Scientist: What surface does this nanobody cover on its target, the bacterial UPF0311 protein ABS87_12195?

The target sequence is: MRELRWRPLMTFFLDITPPYNLGKTPTADRRIAALPGGYFEGERLRGTILPSGSDWQVVRSDGAWVIDVRTLLETDDGALIGMRYQGLRHGDPEVLAAIAGGAAVSPLAYYMRITTSFETASEKYGWLNRVIGVAHGHRLQNGAIYNVFEIA

The starting nanobody is: QVQLQESGGGLVQAGGSLRLSCAASGQTDGILTMGWFRQAPGKEREFVALIFMALGITYYADSVQGRFTISRDNAETTVYLQMNSLKPEDTAVYYCAAEQVSERNVGELDVYWGQGTQVTVSS

This is the structural model for those sequences.
């Protein structure tokens, strides 16, 4: 049996605005939120999240929320790193409704997981081009926090 | 394994204060969050406060926001819950919890609980 190994990469907090509700398009029941900022910290990188991205959310027919983010990281020494992540948020309908209404909810009460990938022209951070991340997430009132682990 | 030891519970009058402590010991590397839950008689255990260890971000249940403060010591394995303006409704057993990266199961978090400490707020 093969083991999947992983180690901590970073924690990030992402500001997320209340989403615009596009409604049921031919593609999806769509929400889009702006990402005005944030910050990240890990052993090998730290910095801020630039106000350059959006979250293209889907509310699925089974009630799960699809997360689909593209945004931009700037390290404290000035490198630019594109970050994309996709994932799911699901749980009891009452818990999901409480989150949507801005109530404080235990991270243990629902599921929020993403996968993430990176791109950069930075030599110092070029190793990120070869990293796939997975993360546990938690929705806060004005954003989300994720603990990211790289697959080793 | 992580062991969690709570202390600081007791009896206090409404409007008073208590400070709870939770010390983590054992294999504490990879703890991602620590925090407090509480359980009143006949009720489900409910979230009180959490601290996300890497960024120091704190998060509180609506019922305690502005009255309780979670913090941690610099060395990193003890968290505190400062409880001010206590109400009889805060009476409960308070449990420390920690989420840690699982050594055995990739992509999973192990959750550890303390034994609990009683807080009683008299009217």
């Amino acid at each position: 049996m093969r083991e999947l190994r992983w180690r901590p990469l970073m924690t990030f907090f992402l500001d997320i605005t209340p989403p615009y509700n596009l409604g049921k398009t031919p593609t999806a029941d769509r929400r889009i939120a702006a990402l005005p900022g944030g910050y990240f910290e890990g052993e090998r990188l730290r910095g801020t999240i630039l106000p350059s991205g959006s979250d293209w959310q889907v509310v699925r027919s089974d009630g799960a929320w699809v997360i689909d983010v593209r945004t931009l990281l700037e390290t404290d020494d000035g490198a630019l790193i594109g970050m994309r992540y996709q994932g799911l948020r699901h749980g009891d309908p009452e818990v999901l409704a409480a989150i949507a209404g801005g109530a404080a909810v235990s991270p243990l009460a629902y599921y929020m997981r993403i996968t993430t990938s990176f791109e950069t022209a930075s030599e110092k951070y070029g190793w990120l081009n070869r990293v796939i991340g997975v993360a546990h997430g938690h929705r806060l009132q004005n954003g989300a926090i994720y603990n990211v682990f790289e697959i080793a | 394994q992580v062991q969690l030891q709570e202390s600081g519970g007791g009896l206090v009058q409404a409007g008073g204060s208590l400070r709870l402590s939770c010390a983590a010991s054992g294999q504490t590397d990879g703890i991602l969050t620590m925090g407090w839950f509480r359980q009143a008689p006949g009720k489900e255990r409910e979230f009180v406060a959490l601290i996300f260890m890497a960024l120091g971000i704190t998060y509180y249940a609506d019922s305690v926001q502005g009255r309780f403060t979670i913090s941690r010591d610099n060395a990193e394995t003890t968290v505190y819950l400062q409880m001010n303006s206590l109400k009889p409704e805060d009476t409960a057993v308070y449990y420390c919890a920690a989420e840690q990266v699982s050594e055995r199961n990739v992509g999973e978090l192990d959750v550890y609980w303390g034994q609990g400490t009683q807080v009683t707020v008299s009217s």

Colleague: It covers a face of beta strands, along with a neighbouring loop and helix. Every structure and every effect on binding here comes from computation rather than experiment. Residues are numbered sequentially along each chain, not by an antibody scheme. Each trial is compared with the parent sequence, meaning the best design up to that point.

Scientist: What does V106W do in CDR3?

Colleague: Predicted affinity is essentially unchanged, so valine stays. Val106 rests against the target's Leu4 and Trp6, whereas tryptophan meets the target's Val134. The larger side chain seems merely to trade one hydrophobic contact area for another.

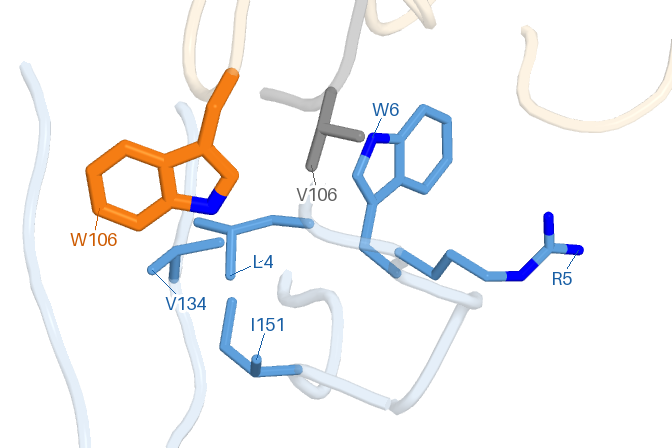
V106W near target Leu4, Trp6 and Val134, with the old side chain gray, the new one orange and target residues blue. Each close-up shows one of several predicted models, with close polar atoms joined by dashes; the text counts only contacts that most of the models share.

Scientist: And Y59R, in CDR2?

Colleague: It is predicted to weaken binding greatly. Tyr59 lies against the target's Ala104, His138 and Leu140 and hydrogen-bonds to the backbone of its Val105. The arginine variant cannot be placed reliably, but a flexible, charged chain is plausibly a poor substitute for that ring.

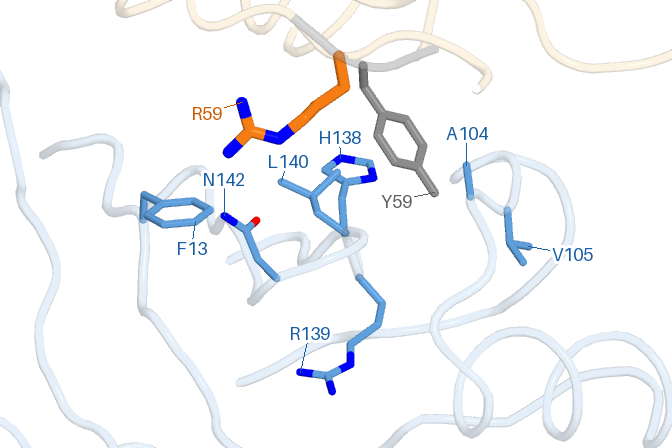
Y59R with target Ala104, Val105, His138 and Leu140.

Scientist: How does I57L fare in the same loop?

Colleague: It ranks far lower. Ile57 touches the target's Phe13 and Ile145, and with leucine the binding arrangement becomes uncertain. The side chains are similarly hydrophobic, so shape may be what matters.

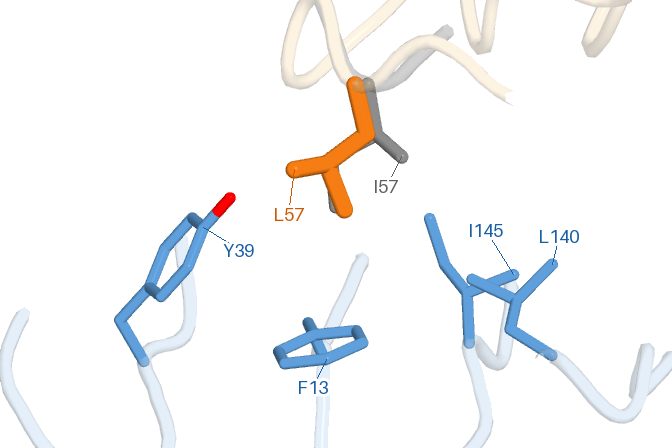
I57L beside target Phe13 and Ile145.

Scientist: What about L55V, also in CDR2?

Colleague: Predicted affinity decreases sharply. Leu55 sits against the target's Thr11, Phe12 and Tyr39. Valine may be too short to reach this aromatic patch, though there is no dependable structure to confirm that.

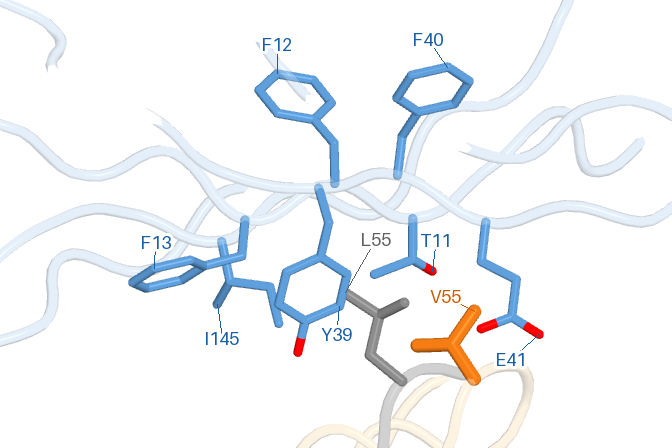
L55V near target Thr11, Phe12 and Tyr39.

Scientist: Back at position 57, what does I57A do?

Colleague: That mutation is expected to reduce affinity greatly, and the complex is again uncertain. Alanine lacks most of the carbon that meets the target's Phe13 and Ile145. Together with leucine, it suggests that both the bulk and the branching of isoleucine count.

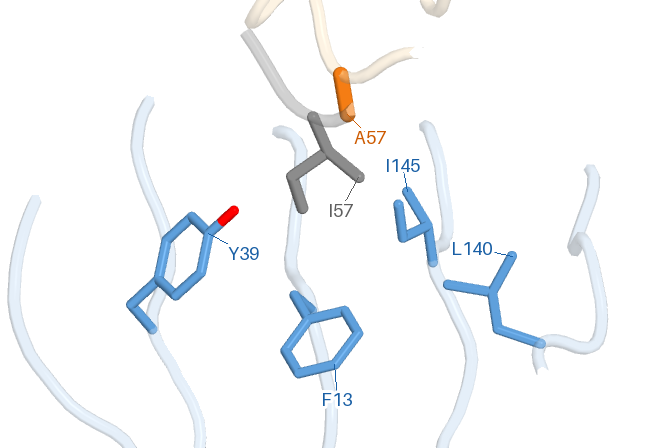
I57A with target Phe13, Leu140 and Ile145.

Scientist: What happens with V106P in CDR3?

Colleague: It is predicted to strengthen binding substantially, and it enters the parent sequence. Proline keeps valine's contacts with the target's Leu4 and Trp6, adds its Val134 and Phe149, and forms a backbone hydrogen bond to its His136. The ring restricts the backbone and may hold the loop in a shape that suits the whole patch. Meanwhile, contact with the target's Ile145 passes from the binder's Ile57 to its Leu55.

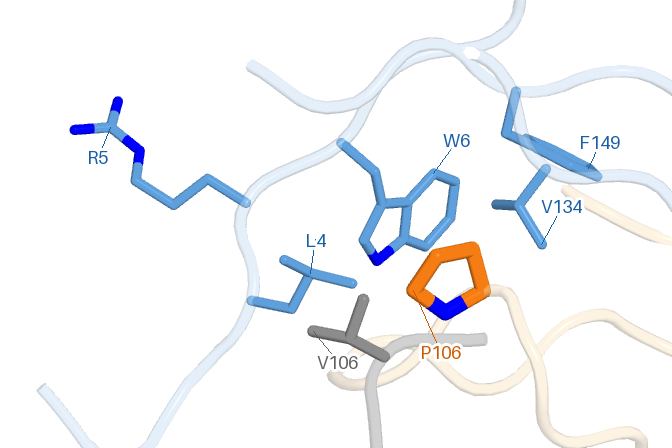
V106P among target Leu4, Trp6, Val134 and Phe149.

Scientist: On that parent sequence, what does F52Y do in CDR2?

Colleague: It is predicted to diminish binding markedly. Phe52 nestles against the target's His138, Leu140 and Ile145. Tyrosine gains a hydrogen bond to that histidine but loses the leucine. Among other shifts, the binder's Glu99 leaves the target's Leu108. Accommodating the hydroxyl appears to cost more than its bond returns.

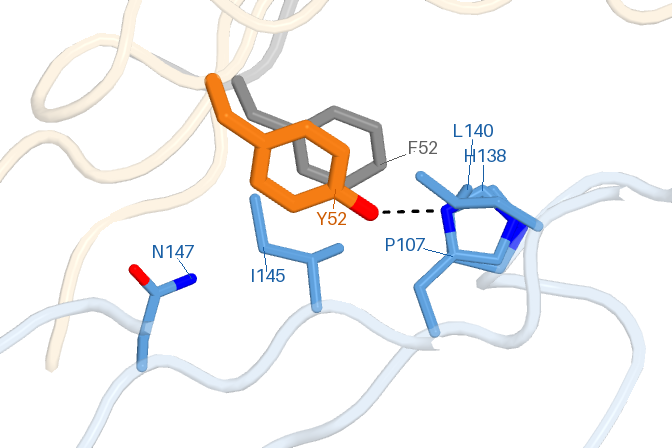
F52Y beside target His138, Leu140 and Ile145.

Scientist: And L32Y, in CDR1?

Colleague: Predicted affinity decreases steeply. Leu32 contacts the target's His136, Asn147 and Phe149. Tyrosine hydrogen-bonds to the backbone of that histidine, but both it and the binder's Pro106 lose the target's Phe149. The bigger ring probably disturbs hydrophobic packing shared by CDR1 and CDR3.

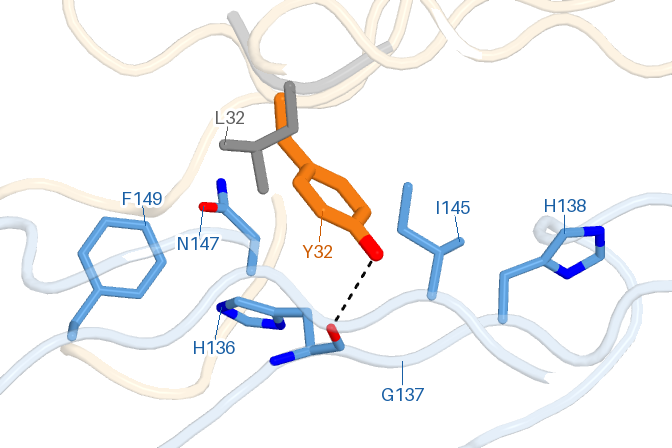
L32Y near target His136, Asn147 and Phe149.

Scientist: How does G107Q compare, in CDR3?

Colleague: It ranks about level, so glycine stays. In this parent sequence, Gly107 makes a backbone hydrogen bond to the target's Arg113. Glutamine keeps it and also touches the target's Val134. There seems to be room for a side chain, though this polar one brings no clear benefit.

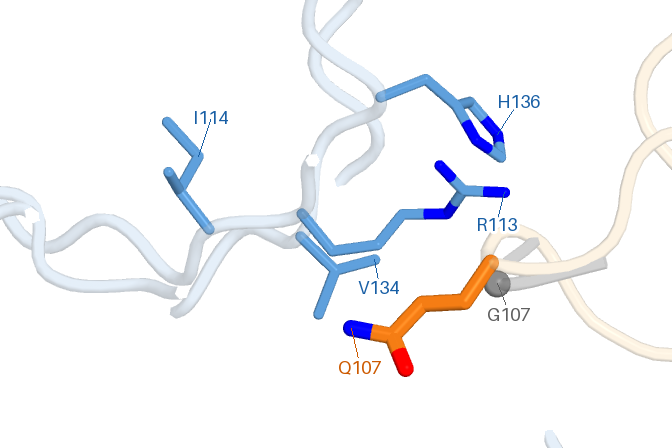
G107Q with target Arg113, Val134 and His136.

Scientist: What is the effect of L55E in CDR2?

Colleague: It is expected to reduce affinity severely. Leu55 now contacts the target's Thr11, Phe12, Phe13, Tyr39 and Ile145. Glutamate yields no trustworthy placement. A charge would presumably be costly in this largely nonpolar patch, especially near the target's Glu41.

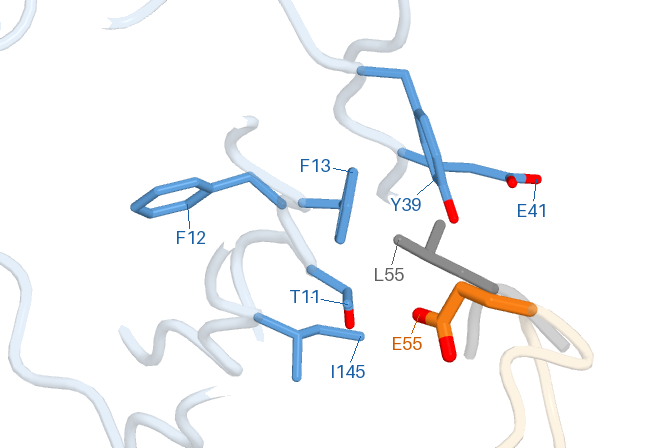
L55E among target Phe12, Phe13, Tyr39 and Glu41.

Scientist: And P106I, in CDR3?

Colleague: This ranks far below the parent sequence. Like the original valine, isoleucine reaches only the target's Leu4 and Trp6, giving up its Val134 and Phe149 and the hydrogen bond to its His136. That points to proline's geometry, more than hydrophobicity alone, as the useful feature.

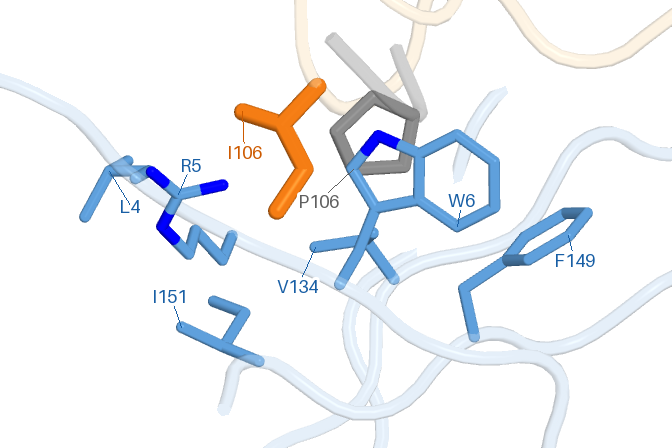
P106I near target Leu4, Trp6, Val134 and Phe149.

Scientist: Further along CDR3, what does L109N do?

Colleague: It is predicted to weaken binding considerably. Leu109 leans on the target's His136, and asparagine keeps that contact while adding a hydrogen bond. However, packing is lost elsewhere, including binder Pro106 with target Val134 and binder Trp113 with target Leu108. Leucine may help seat the surrounding interface.

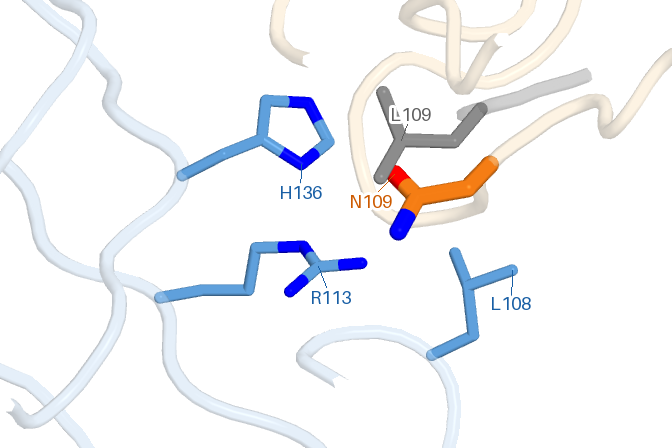
L109N with target Leu108, Arg113 and His136.

Scientist: What about G107L?

Colleague: Predicted affinity increases, and the mutation joins V106P in the parent sequence. Leucine retains glycine's backbone hydrogen bond to the target's Arg113 and lays its side chain against the target's Arg113, Val134 and Ala135. It likely covers surface that glycine leaves bare, without the polar end that glutamine brings.

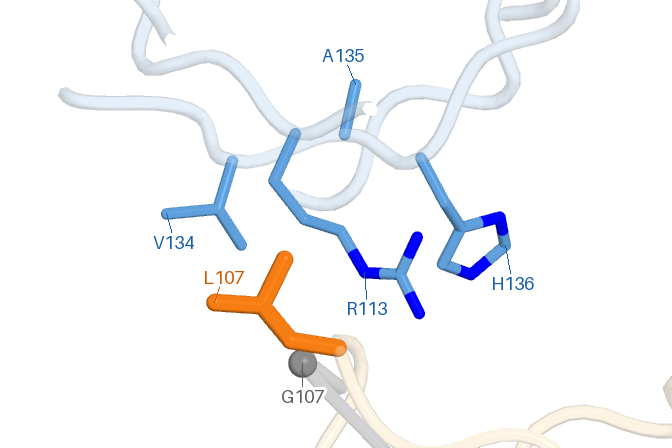
G107L beside target Arg113, Val134 and Ala135.

Scientist: How does F52I fare in CDR2?

Colleague: It ranks much lower. Isoleucine keeps phenylalanine's contact with the target's Ile145 but loses its His138 and Leu140, and the binder's Tyr59 also parts from that histidine. Taken with the tyrosine trial, this suggests a site suited to a flat ring with no hydroxyl.

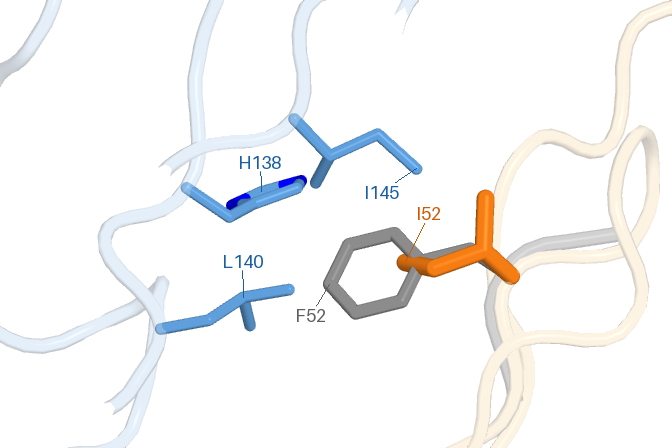
F52I near target His138, Leu140 and Ile145.

Scientist: And Y59K?

Colleague: It is predicted to diminish binding greatly. Lysine still reaches the target's Ala104 and Leu140, but lacks tyrosine's contact with target His138 and its hydrogen bond to target Val105. The binder's framework residues Phe37 and Trp113 also lose the target's Leu108. Neither lysine nor arginine seems able to replace tyrosine's pairing of ring and hydroxyl.

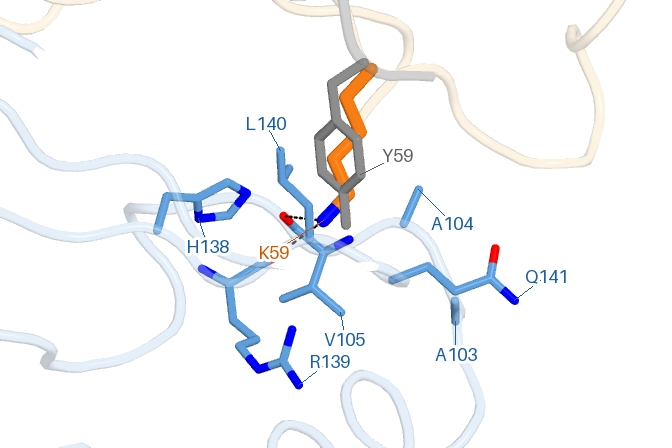
Y59K with target Ala104, Val105, His138 and Leu140.

Scientist: What does L107I do in CDR3?

Colleague: Predicted affinity holds about steady, so leucine stays. Isoleucine's packing narrows to the target's Val134, but its backbone hydrogen-bonds to the target's His136 as well as Arg113. The added bond may offset the lost packing.

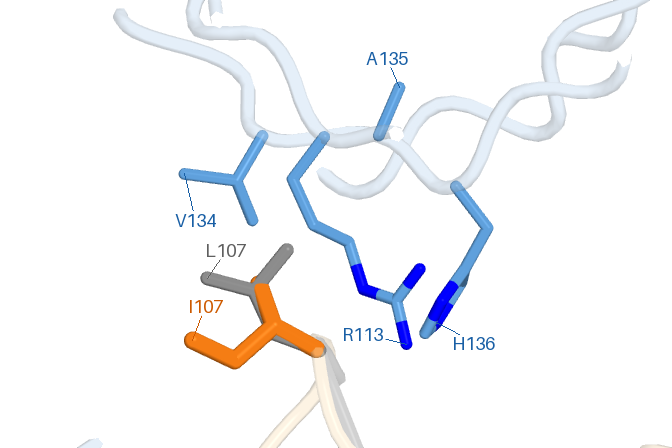
L107I beside target Arg113, Val134, Ala135 and His136.

Scientist: And S102D, in the same loop?

Colleague: It ranks about the same and is not kept. Serine and aspartate both only graze the target's Trp6, so this side chain probably matters little. The binder's Glu103 gains a backbone hydrogen bond to that tryptophan, while its Pro106 loses the target's Val134.

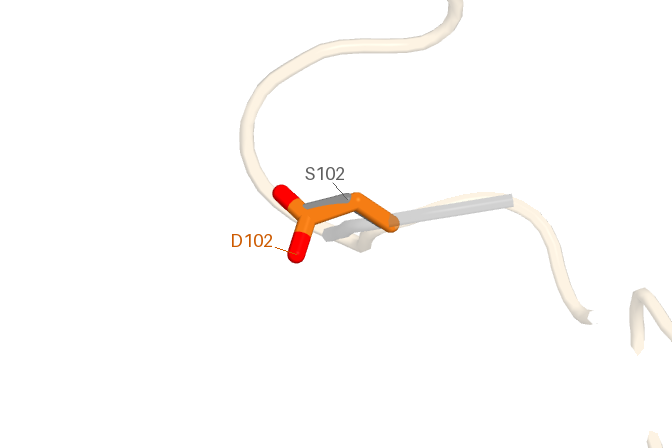
S102D, with no target residue close enough to be drawn.

Scientist: Which design is best overall?

Colleague: V106P+G107L, which ranks far higher than the starting nanobody and has a confidently predicted interface.

Its sequence is: QVQLQESGGGLVQAGGSLRLSCAASGQTDGILTMGWFRQAPGKEREFVALIFMALGITYYADSVQGRFTISRDNAETTVYLQMNSLKPEDTAVYYCAAEQVSERNPLELDVYWGQGTQVTVSS

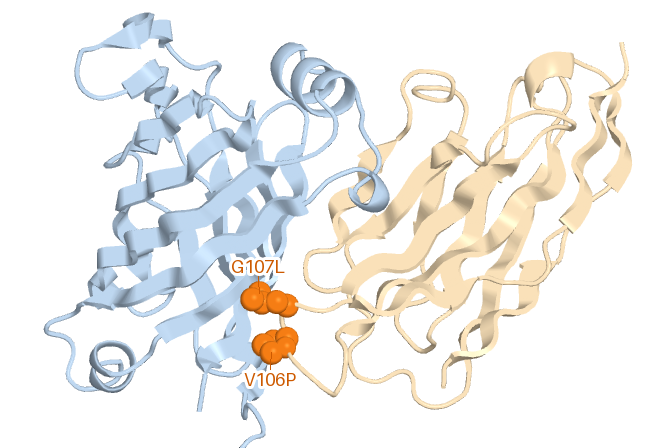
The whole final complex, with the target pale blue, the binder pale orange and the V106P+G107L side chains as orange spheres.

Scientist: So what does this target want from a binder?

Colleague: The predictions favor closely fitted hydrophobic side chains. In CDR2, that means Leu55 and Ile57 on the aromatic patch around the target's Phe13, and the rings of Phe52 and Tyr59 against the target's His138 and Leu140, with the tyrosine also bonding to the target's backbone. The binder's Leu32 and Leu109 cover the target's His136. In CDR3, they favor proline at 106, spanning the patch around the target's Trp6 and Phe149, followed by leucine or isoleucine at 107.

They argue against glutamate at binder position 55, positive charge at 59, and shortening or reshaping the side chains at 52, 55 and 57. They also disfavor polar replacements at 32, 52 and 109, where a new hydrogen bond to a target histidine comes at the expense of hydrophobic packing.